Designing a nanobody against an XRE-family helix-turn-helix domain

The target, from a Bittarella massiliensis transcriptional regulator: MDRFKRVAVQFGLRLRLAREARGLTQEKMAELCGISPRHYHNLENGHTNPSLATALRISSQLGFSLDSLREEVM

The starting nanobody: QVQLVESGGGLVQAGGSLRLSCAVSGRTSNIAYMGWFRQAPGKEREFVATILLSDDSTLYADSVKGRFTISRDTAKNMVFLQMNSLKIEDTALYYCAVVRLVYDSSGYYLGFKTYWGQGTQVTVSS

Backbone model:
């Protein structure tokens, strides 16, 4: 699996953890993140990478560090 | 494919402590995180704590922060929950959970799969 797919999977993992901690559905989490439910679903399931701006905004909003994903790009 | 066996539950007085353990066996490759959830009678299962295997970062439900500590033994595929300052509202069936990354035979990523134990009962009395 290439580095882009590994990053997408790990970002999705962080979204899932944040959603589970809040007890939210994907639909409610998408609303919280300010993105469509379909886009949220694709991100959480690792099917697409976020843009840099989206990653920075969402990770800051949800309180997780993008640095935790660094090993996947190295 | 993955077997999870919880232990350490029981009856304890409010203010007391318990330590839950979960032994994970079977297909343990590609585990992304391990955690604990709980379910009180008539309620939905709720998140308690998780530990991410890649960097050991932890996450806690607000209701347990400062009282519960999740940890793991990397050599033994075990996860633990140290529960201190227990309250009556902590009474629940506690489930160990493991989330694995799943791939098909070609290496195509299919998503996450969650495996659950049978649970261990924690009962806190006044």
């Amino acid at each position: 699996m290439d580095r882009f797919k590994r990053v997408a999977v790990q970002f999705g993992l962080r979204l899932r953890l944040a959603r589970e901690a809040r007890g939210l559905t994907q639909e409610k989490m998408a609303e919280l993140c300010g993105i469509s439910p379909r886009h949220y679903h694709n991100l959480e399931n690792g099917h697409t990478n976020p843009s840099l701006a989206t990653a920075l905004r969402i990770s800051s909003q949800l309180g997780f560090s993008l640095d935790s994903l660094r090993e996947e790009v190295m | 494919q993955v077997q999870l066996v919880e232990s350490g539950g029981g009856l304890v007085q409010a203010g007391g402590s318990l330590r839950l353990s979960c032994a994970v066996s079977g297909r343990t490759s590609n585990i992304a995180y391990m955690g604990w959830f709980r379910q009180a009678p008539g309620k939905e299962r709720e998140f308690v704590a998780t530990i991410l295997l890649s960097d050991d970062s932890t996450l806690y439900a607000d209701s347990v922060k400062g009282r519960f500590t999740i940890s793991r033994d990397t050599a033994k595929n075990m996860v633990f929950l140290q529960m201190n300052s227990l309250k009556i509202e902590d009474t629940a069936l506690y489930y160990c959970a493991v989330v694995r990354l799943v791939y098909d035979s070609s290496g195509y990523y299919l998503g996450f799969k969650t495996y659950w134990g049978q649970g261990t009962q924690v009962t806190v009395s006044s």

The site centres on a target helix bearing hydrophobic Val9, Leu13, Leu17 and Ala21 and charged Arg14, Arg16 and Glu20. The nanobody meets it with all three CDR loops and part of its framework. Numbering runs sequentially along each chain, with no antibody scheme. All structures and binding effects here are computed, not measured. Every mutation is in the binder, and each mutant is built on the current lead, initially the starting sequence.

1. When Ser57 to Thr and Tyr103 to Thr are modelled, the complex is about as stable as before. Position 57 still only grazes target Arg14. Position 103 loses target Met1, but binder Tyr109 picks it up, perhaps compensating. The lead is unchanged.

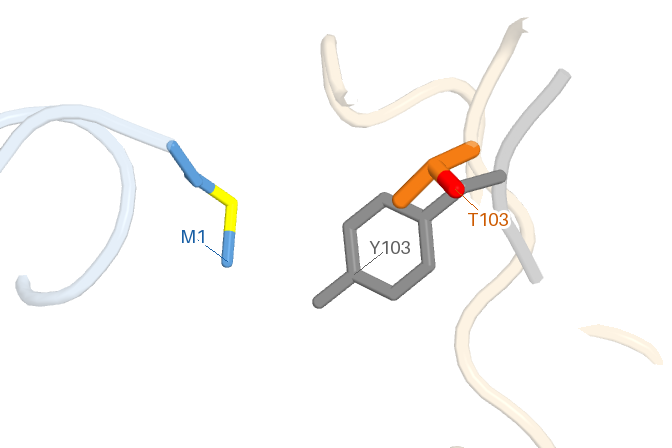
Tyr103 to Thr beside target Met1, with the old side chain gray, the new one orange and target residues blue. These views use one predicted model apiece and draw its polar contacts as dashes; the description keeps to bonds found in a majority of the models.

2. As for Leu59 to Phe, Tyr109 to Gln and Thr114 to Val, the binder is predicted to bind far worse, with no reliable pose. Gln removes the ring that lay against target Val9, and Val lacks the hydroxyl for hydrogen bonding to target Arg16. Either could matter.

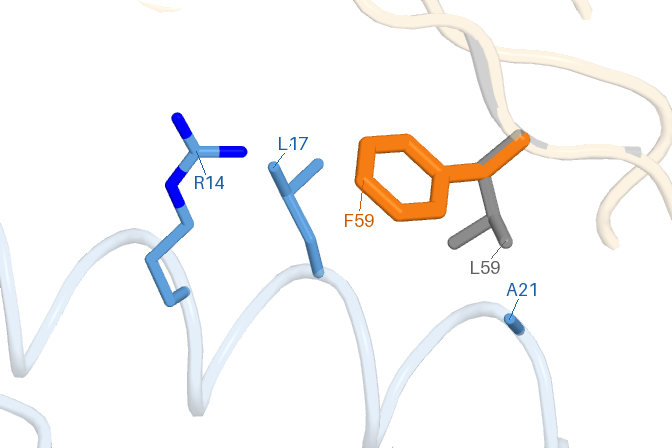
Leu59 to Phe, overlaid on the earlier pose, with target Arg14, Leu17 and Ala21.

3. With Ala32 to Gly and Phe112 to Leu, predicted affinity increases greatly. In CDR1, Gly32 eases off target Leu13. In CDR3, Leu112 keeps the contact with target Arg16, adds Leu13 and makes a backbone hydrogen bond to Asn45. The smaller side chains may let the loops seat better. This mutant becomes the current lead.

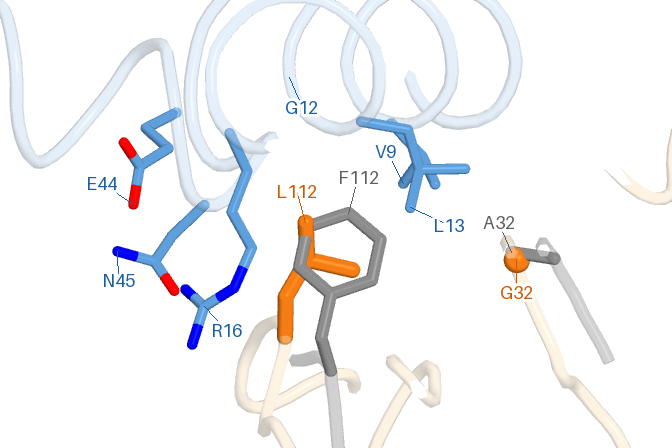
Phe112 to Leu and Ala32 to Gly, with target Leu13, Arg16 and Asn45.

4. The mutant with Leu52 to Phe, Leu59 to Phe and Tyr103 to Trp gains predicted strength over the current lead. In CDR2, Leu52 only brushed target Arg14, whereas Phe52 covers Leu13, Arg14 and Leu17, a plausible source of the gain. Phe59 keeps target Leu17, and Trp103 hardly reaches Met1. All three mutations carry forward.

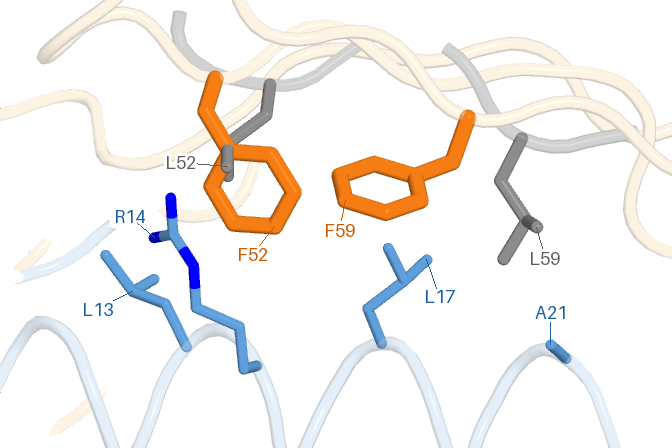
Leu52 to Phe and Leu59 to Phe, with target Leu13, Arg14, Leu17 and Ala21.

5. With Ser57 to Phe and Leu101 to Ile, modelled affinity probably sinks far below the current lead. Phe57 finds no steady partner. Ile101 keeps target Val9 but loses Met1, and binder residues 110 and 112 lose backbone hydrogen bonds to target His47 and Asn45. Branching near the backbone may unsettle CDR3.

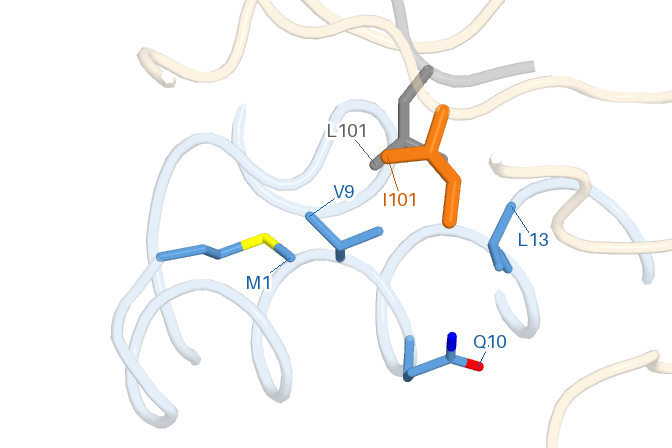
Leu101 to Ile, with target Met1, Val9 and Leu13.

6. When Tyr33 to Met and Val99 to Leu are modelled, the complex is destabilized. Met33 preserves packing on target Leu13 and Leu17 but loses the tyrosine's hydrogen bonds to Glu20 and the Leu17 backbone. Leu99 adds contact with target Leu13, to no net benefit.

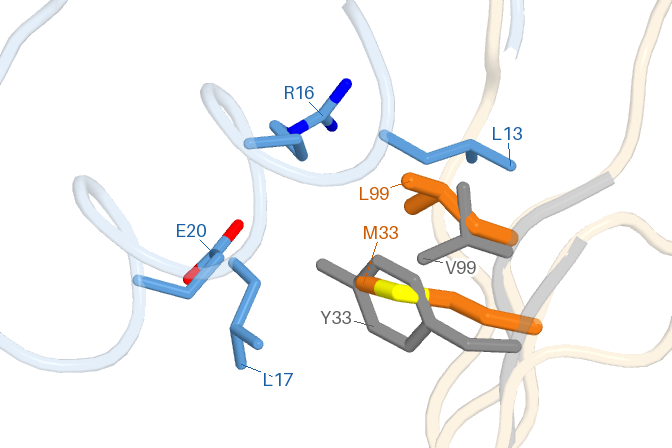
Tyr33 to Met and Val99 to Leu, with target Leu13, Arg16, Leu17 and Glu20.

7. As for Tyr33 to Arg and Leu101 to Phe, predicted binding is far worse, and no credible pose emerges. Arg would bring charge to target Leu13 and Leu17, while Phe may be too bulky beside Met1 and Val9.

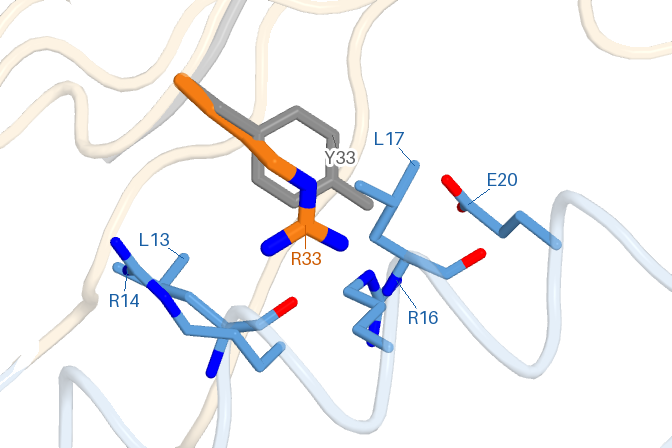
Tyr33 to Arg, overlaid on the earlier pose, with target Leu13, Arg16, Leu17 and Glu20.

8. With Ser54 to Arg and Tyr109 to Ile, computed affinity decreases sharply and the pose is uncertain. Ser54 hydrogen bonded to target Gln10. Tyr109 bridged target Val9 and His47 and bonded to the Asn45 backbone, a combination the shorter, nonpolar Ile is unlikely to reproduce.

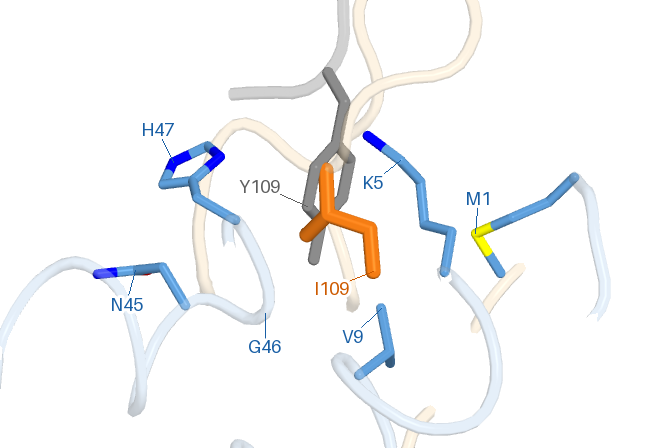
Tyr109 to Ile, overlaid on the earlier pose, with target Val9, Asn45 and His47.

9. The mutant with Gly32 to Tyr and Phe59 to Ile loses much of the lead's predicted strength and has no dependable pose. Gly32 sits near target Leu13, where a ring may not fit. Ile also changes the shape presented to target Leu17.

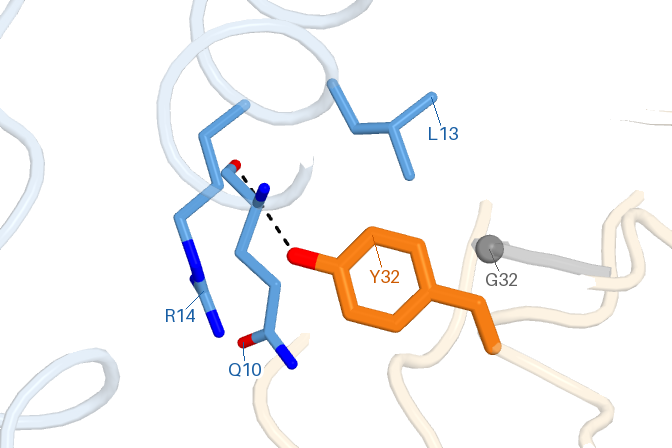
Gly32 to Tyr, with target Gln10, Leu13 and Arg14.

10. With Ser57 to Tyr and Gly111 to Leu, modelled affinity probably falls below the current lead. Tyr57 reaches target Ser68, but Leu111 only skims His41 and Asn45. Binder Tyr109 loses target Val9 and its bond to Asn45, suggesting that a side chain at 111 disturbs the loop.

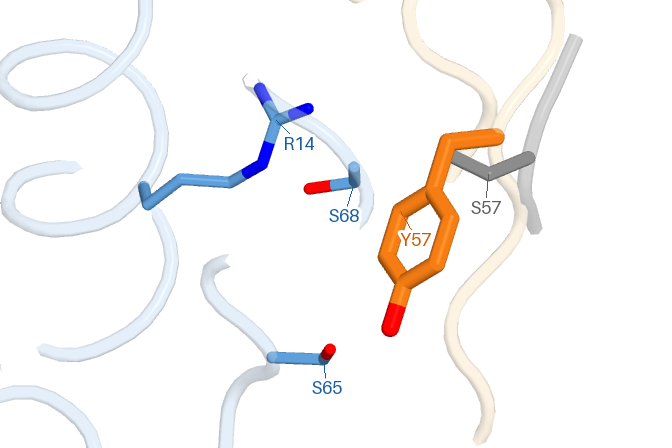
Ser57 to Tyr, with target Arg14, Ser65 and Ser68.

11. When Gly32 to Phe, Ser54 to Trp and Asp55 to Arg are modelled, the complex is severely destabilized, without a trustworthy pose. Rings replace small residues near target Leu13 and Gln10, and a salt bridge to target Arg14 gives way to like charges. Crowding and repulsion are both plausible.

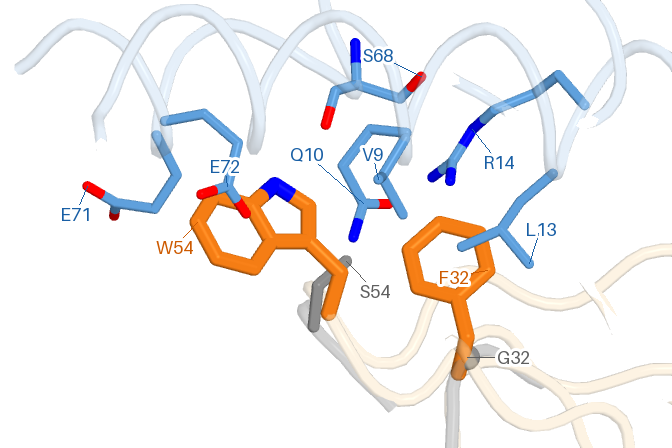
Ser54 to Trp and Gly32 to Phe, overlaid on the earlier pose, with target Gln10, Leu13 and Arg14.

12. As for Phe59 to Trp and Gly111 to Ala, the binder is expected to bind far worse, and its placement is unresolved. Trp may be too large against target Leu17, and even Ala restricts the backbone freedom that glycine offers near Asn45 and His47.

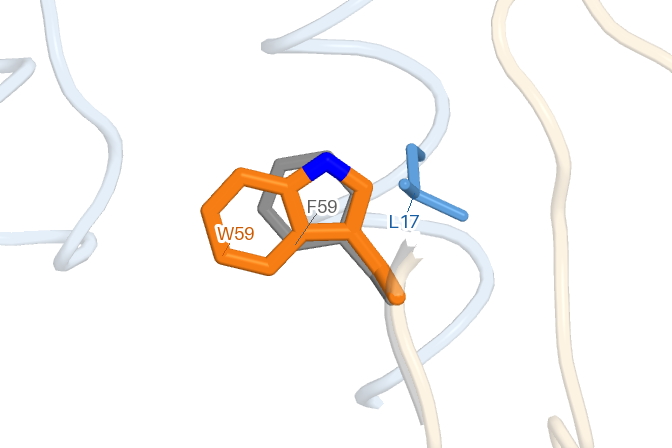
Phe59 to Trp, overlaid on the earlier pose, with target Leu17.

13. With Ser54 to Thr, Gly111 to Pro and Leu112 to Ile, predicted affinity decreases greatly. Thr54 loses the hydrogen bond to target Gln10. Ile112 retains target Leu13 and Arg16, but binder Tyr109 and Leu110 both release His47, possibly because proline reshapes the loop.

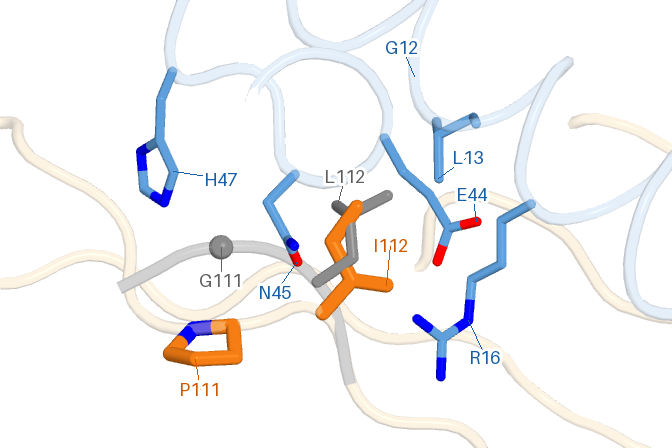
Leu112 to Ile and Gly111 to Pro, with target Leu13, Arg16, Asn45 and His47.

14. The mutant with Phe52 to Tyr and Tyr109 to Thr loses predicted strength against the current lead. Tyr52 touches the same residues as Phe. Thr109 gives up target Val9 and Asn45 and scarcely meets His47, making it the likelier cause.

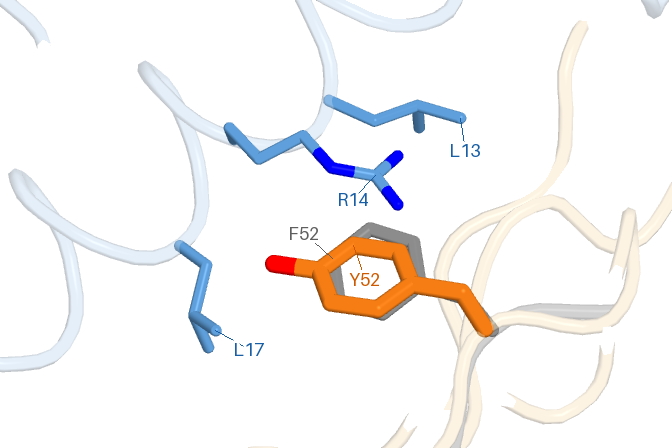
Phe52 to Tyr, with target Leu13, Arg14 and Leu17.

15. With Thr50 to Phe and Leu112 to Glu, modelled affinity probably sinks far below the current lead. Glu112 forms a salt bridge with target Arg16 but loses Asn45, and the larger Phe50 only grazes Leu17. The pose shifts, and binder Tyr33 and Phe37 let go of target Glu20. The new charge pair apparently cannot make up for the altered fit.

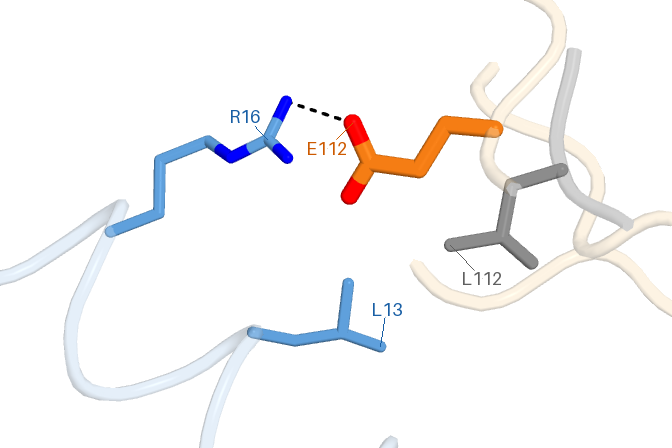
Leu112 to Glu, with the old binder overlaid on the new pose, beside target Leu13 and Arg16.

16. When Tyr33 to Lys and Leu101 to Ile are modelled, the complex is strongly destabilized and adopts a different pose. Lys33 keeps only target Leu17, with no salt bridge to Glu20. Ile101 moves from target Met1 and Val9 to Leu17 and Ala21, farther along the helix.

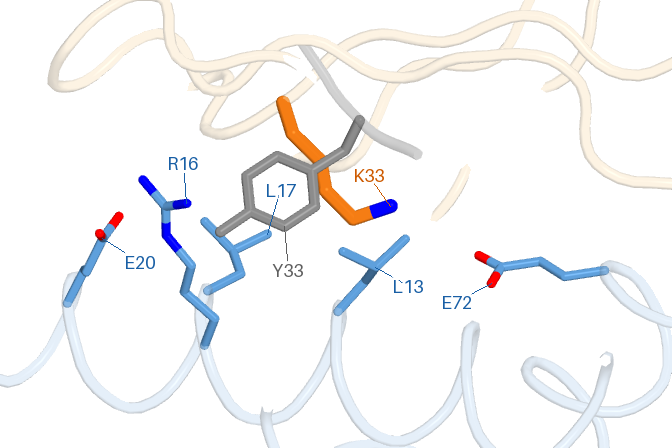
Tyr33 to Lys, with target Leu13, Arg16, Leu17 and Glu20.

17. As for Phe52 to Leu and Asp55 to Gln, predicted binding is worse. Leu52 retains target Arg14 but uncovers Leu13 and Leu17, consistent with a ring being useful here. Gln55 trades the salt bridge for hydrogen bonds to target Arg14 and the Ser68 backbone.

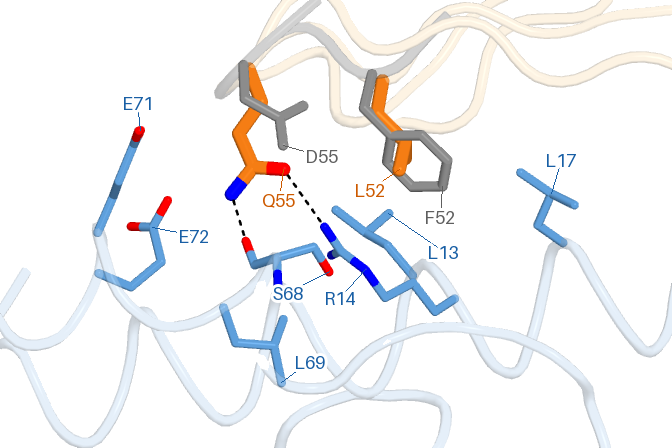
Asp55 to Gln and Phe52 to Leu, with target Leu13, Arg14, Leu17 and Ser68.

18. With Asp55 to Ile and Leu110 to Val, computed affinity roughly matches the current lead, which is retained. Ile55 leaves target Arg14 for Glu71, so that salt bridge seems dispensable. Val110 keeps the hydrogen bond to target His47, which is made through the backbone.

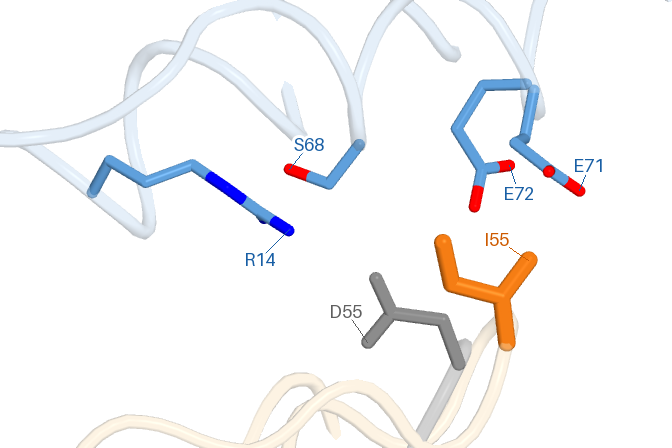
Asp55 to Ile, with target Arg14, Ser68, Glu71 and Glu72.

19. The mutant with Tyr33 to Asn and Phe59 to Leu gains predicted strength over the current lead. Asn33 touches only target Leu13, so the tyrosine's hydrogen bonds are evidently not essential. The restored Leu59 contacts target Ala21 as well as Leu17, and binder Ser54 and Ser57 now bond to Arg14. Smaller side chains may let CDR2 settle, though neither mutation is tested alone. Both are kept.

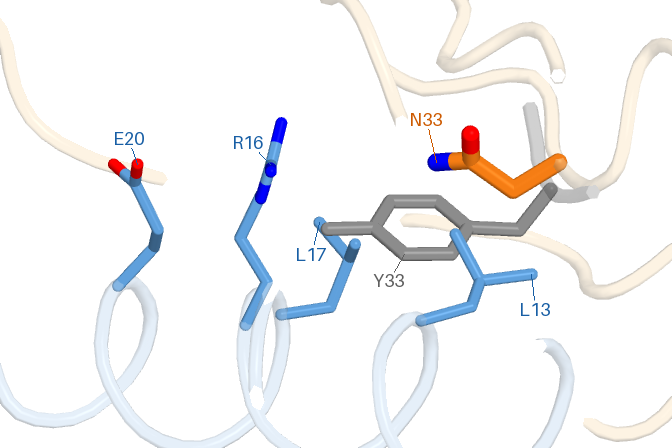
Tyr33 to Asn, with target Leu13, Arg16, Leu17 and Glu20.

Mutant 19 is the best design overall, predicted to bind far better than the start in a confidently modelled pose. It differs by Ala32 to Gly, Tyr33 to Asn, Leu52 to Phe, Tyr103 to Trp and Phe112 to Leu.

Its sequence: QVQLVESGGGLVQAGGSLRLSCAVSGRTSNIGNMGWFRQAPGKEREFVATIFLSDDSTLYADSVKGRFTISRDTAKNMVFLQMNSLKIEDTALYYCAVVRLVWDSSGYYLGLKTYWGQGTQVTVSS

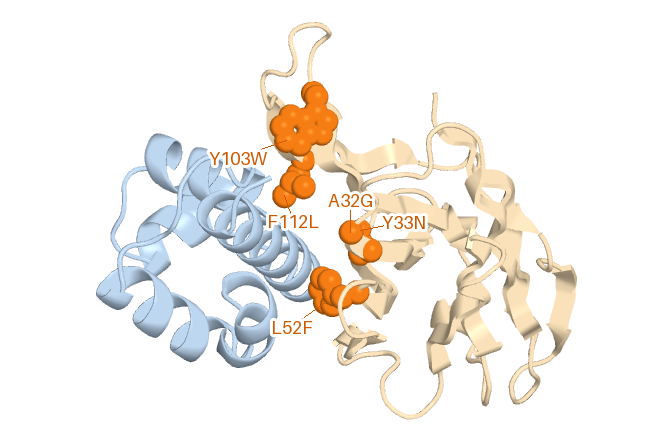
The final complex, with the target pale blue, the binder pale orange and side chains changed from the start as orange spheres.

The predictions favor well-fitted hydrophobic cover for target Leu13, Leu17 and Ala21, supplied by binder Phe52, Leu59 and Leu112, with Thr50 and Phe47 alongside. They favor Leu101 against target Met1 and Val9, and Tyr109 spanning Val9 and the Asn45 to His47 loop. Small polar residues suit the edges: binder Ser54, Asp55 and Ser57 meet target Arg14, and Thr114 meets Arg16. Glycine is preferred at binder positions 32 and 111, and a compact neutral residue works at 33.

The predictions disfavor rings at binder positions 32 and 50, positive charge at 33, anything larger than Ser at 54, Glu at 112, and the replacements tried for Leu101 and Tyr109. Because the mutations come in combinations, each preference is an inference, but together they put close fit on the hydrophobic helix face ahead of added bulk or charge.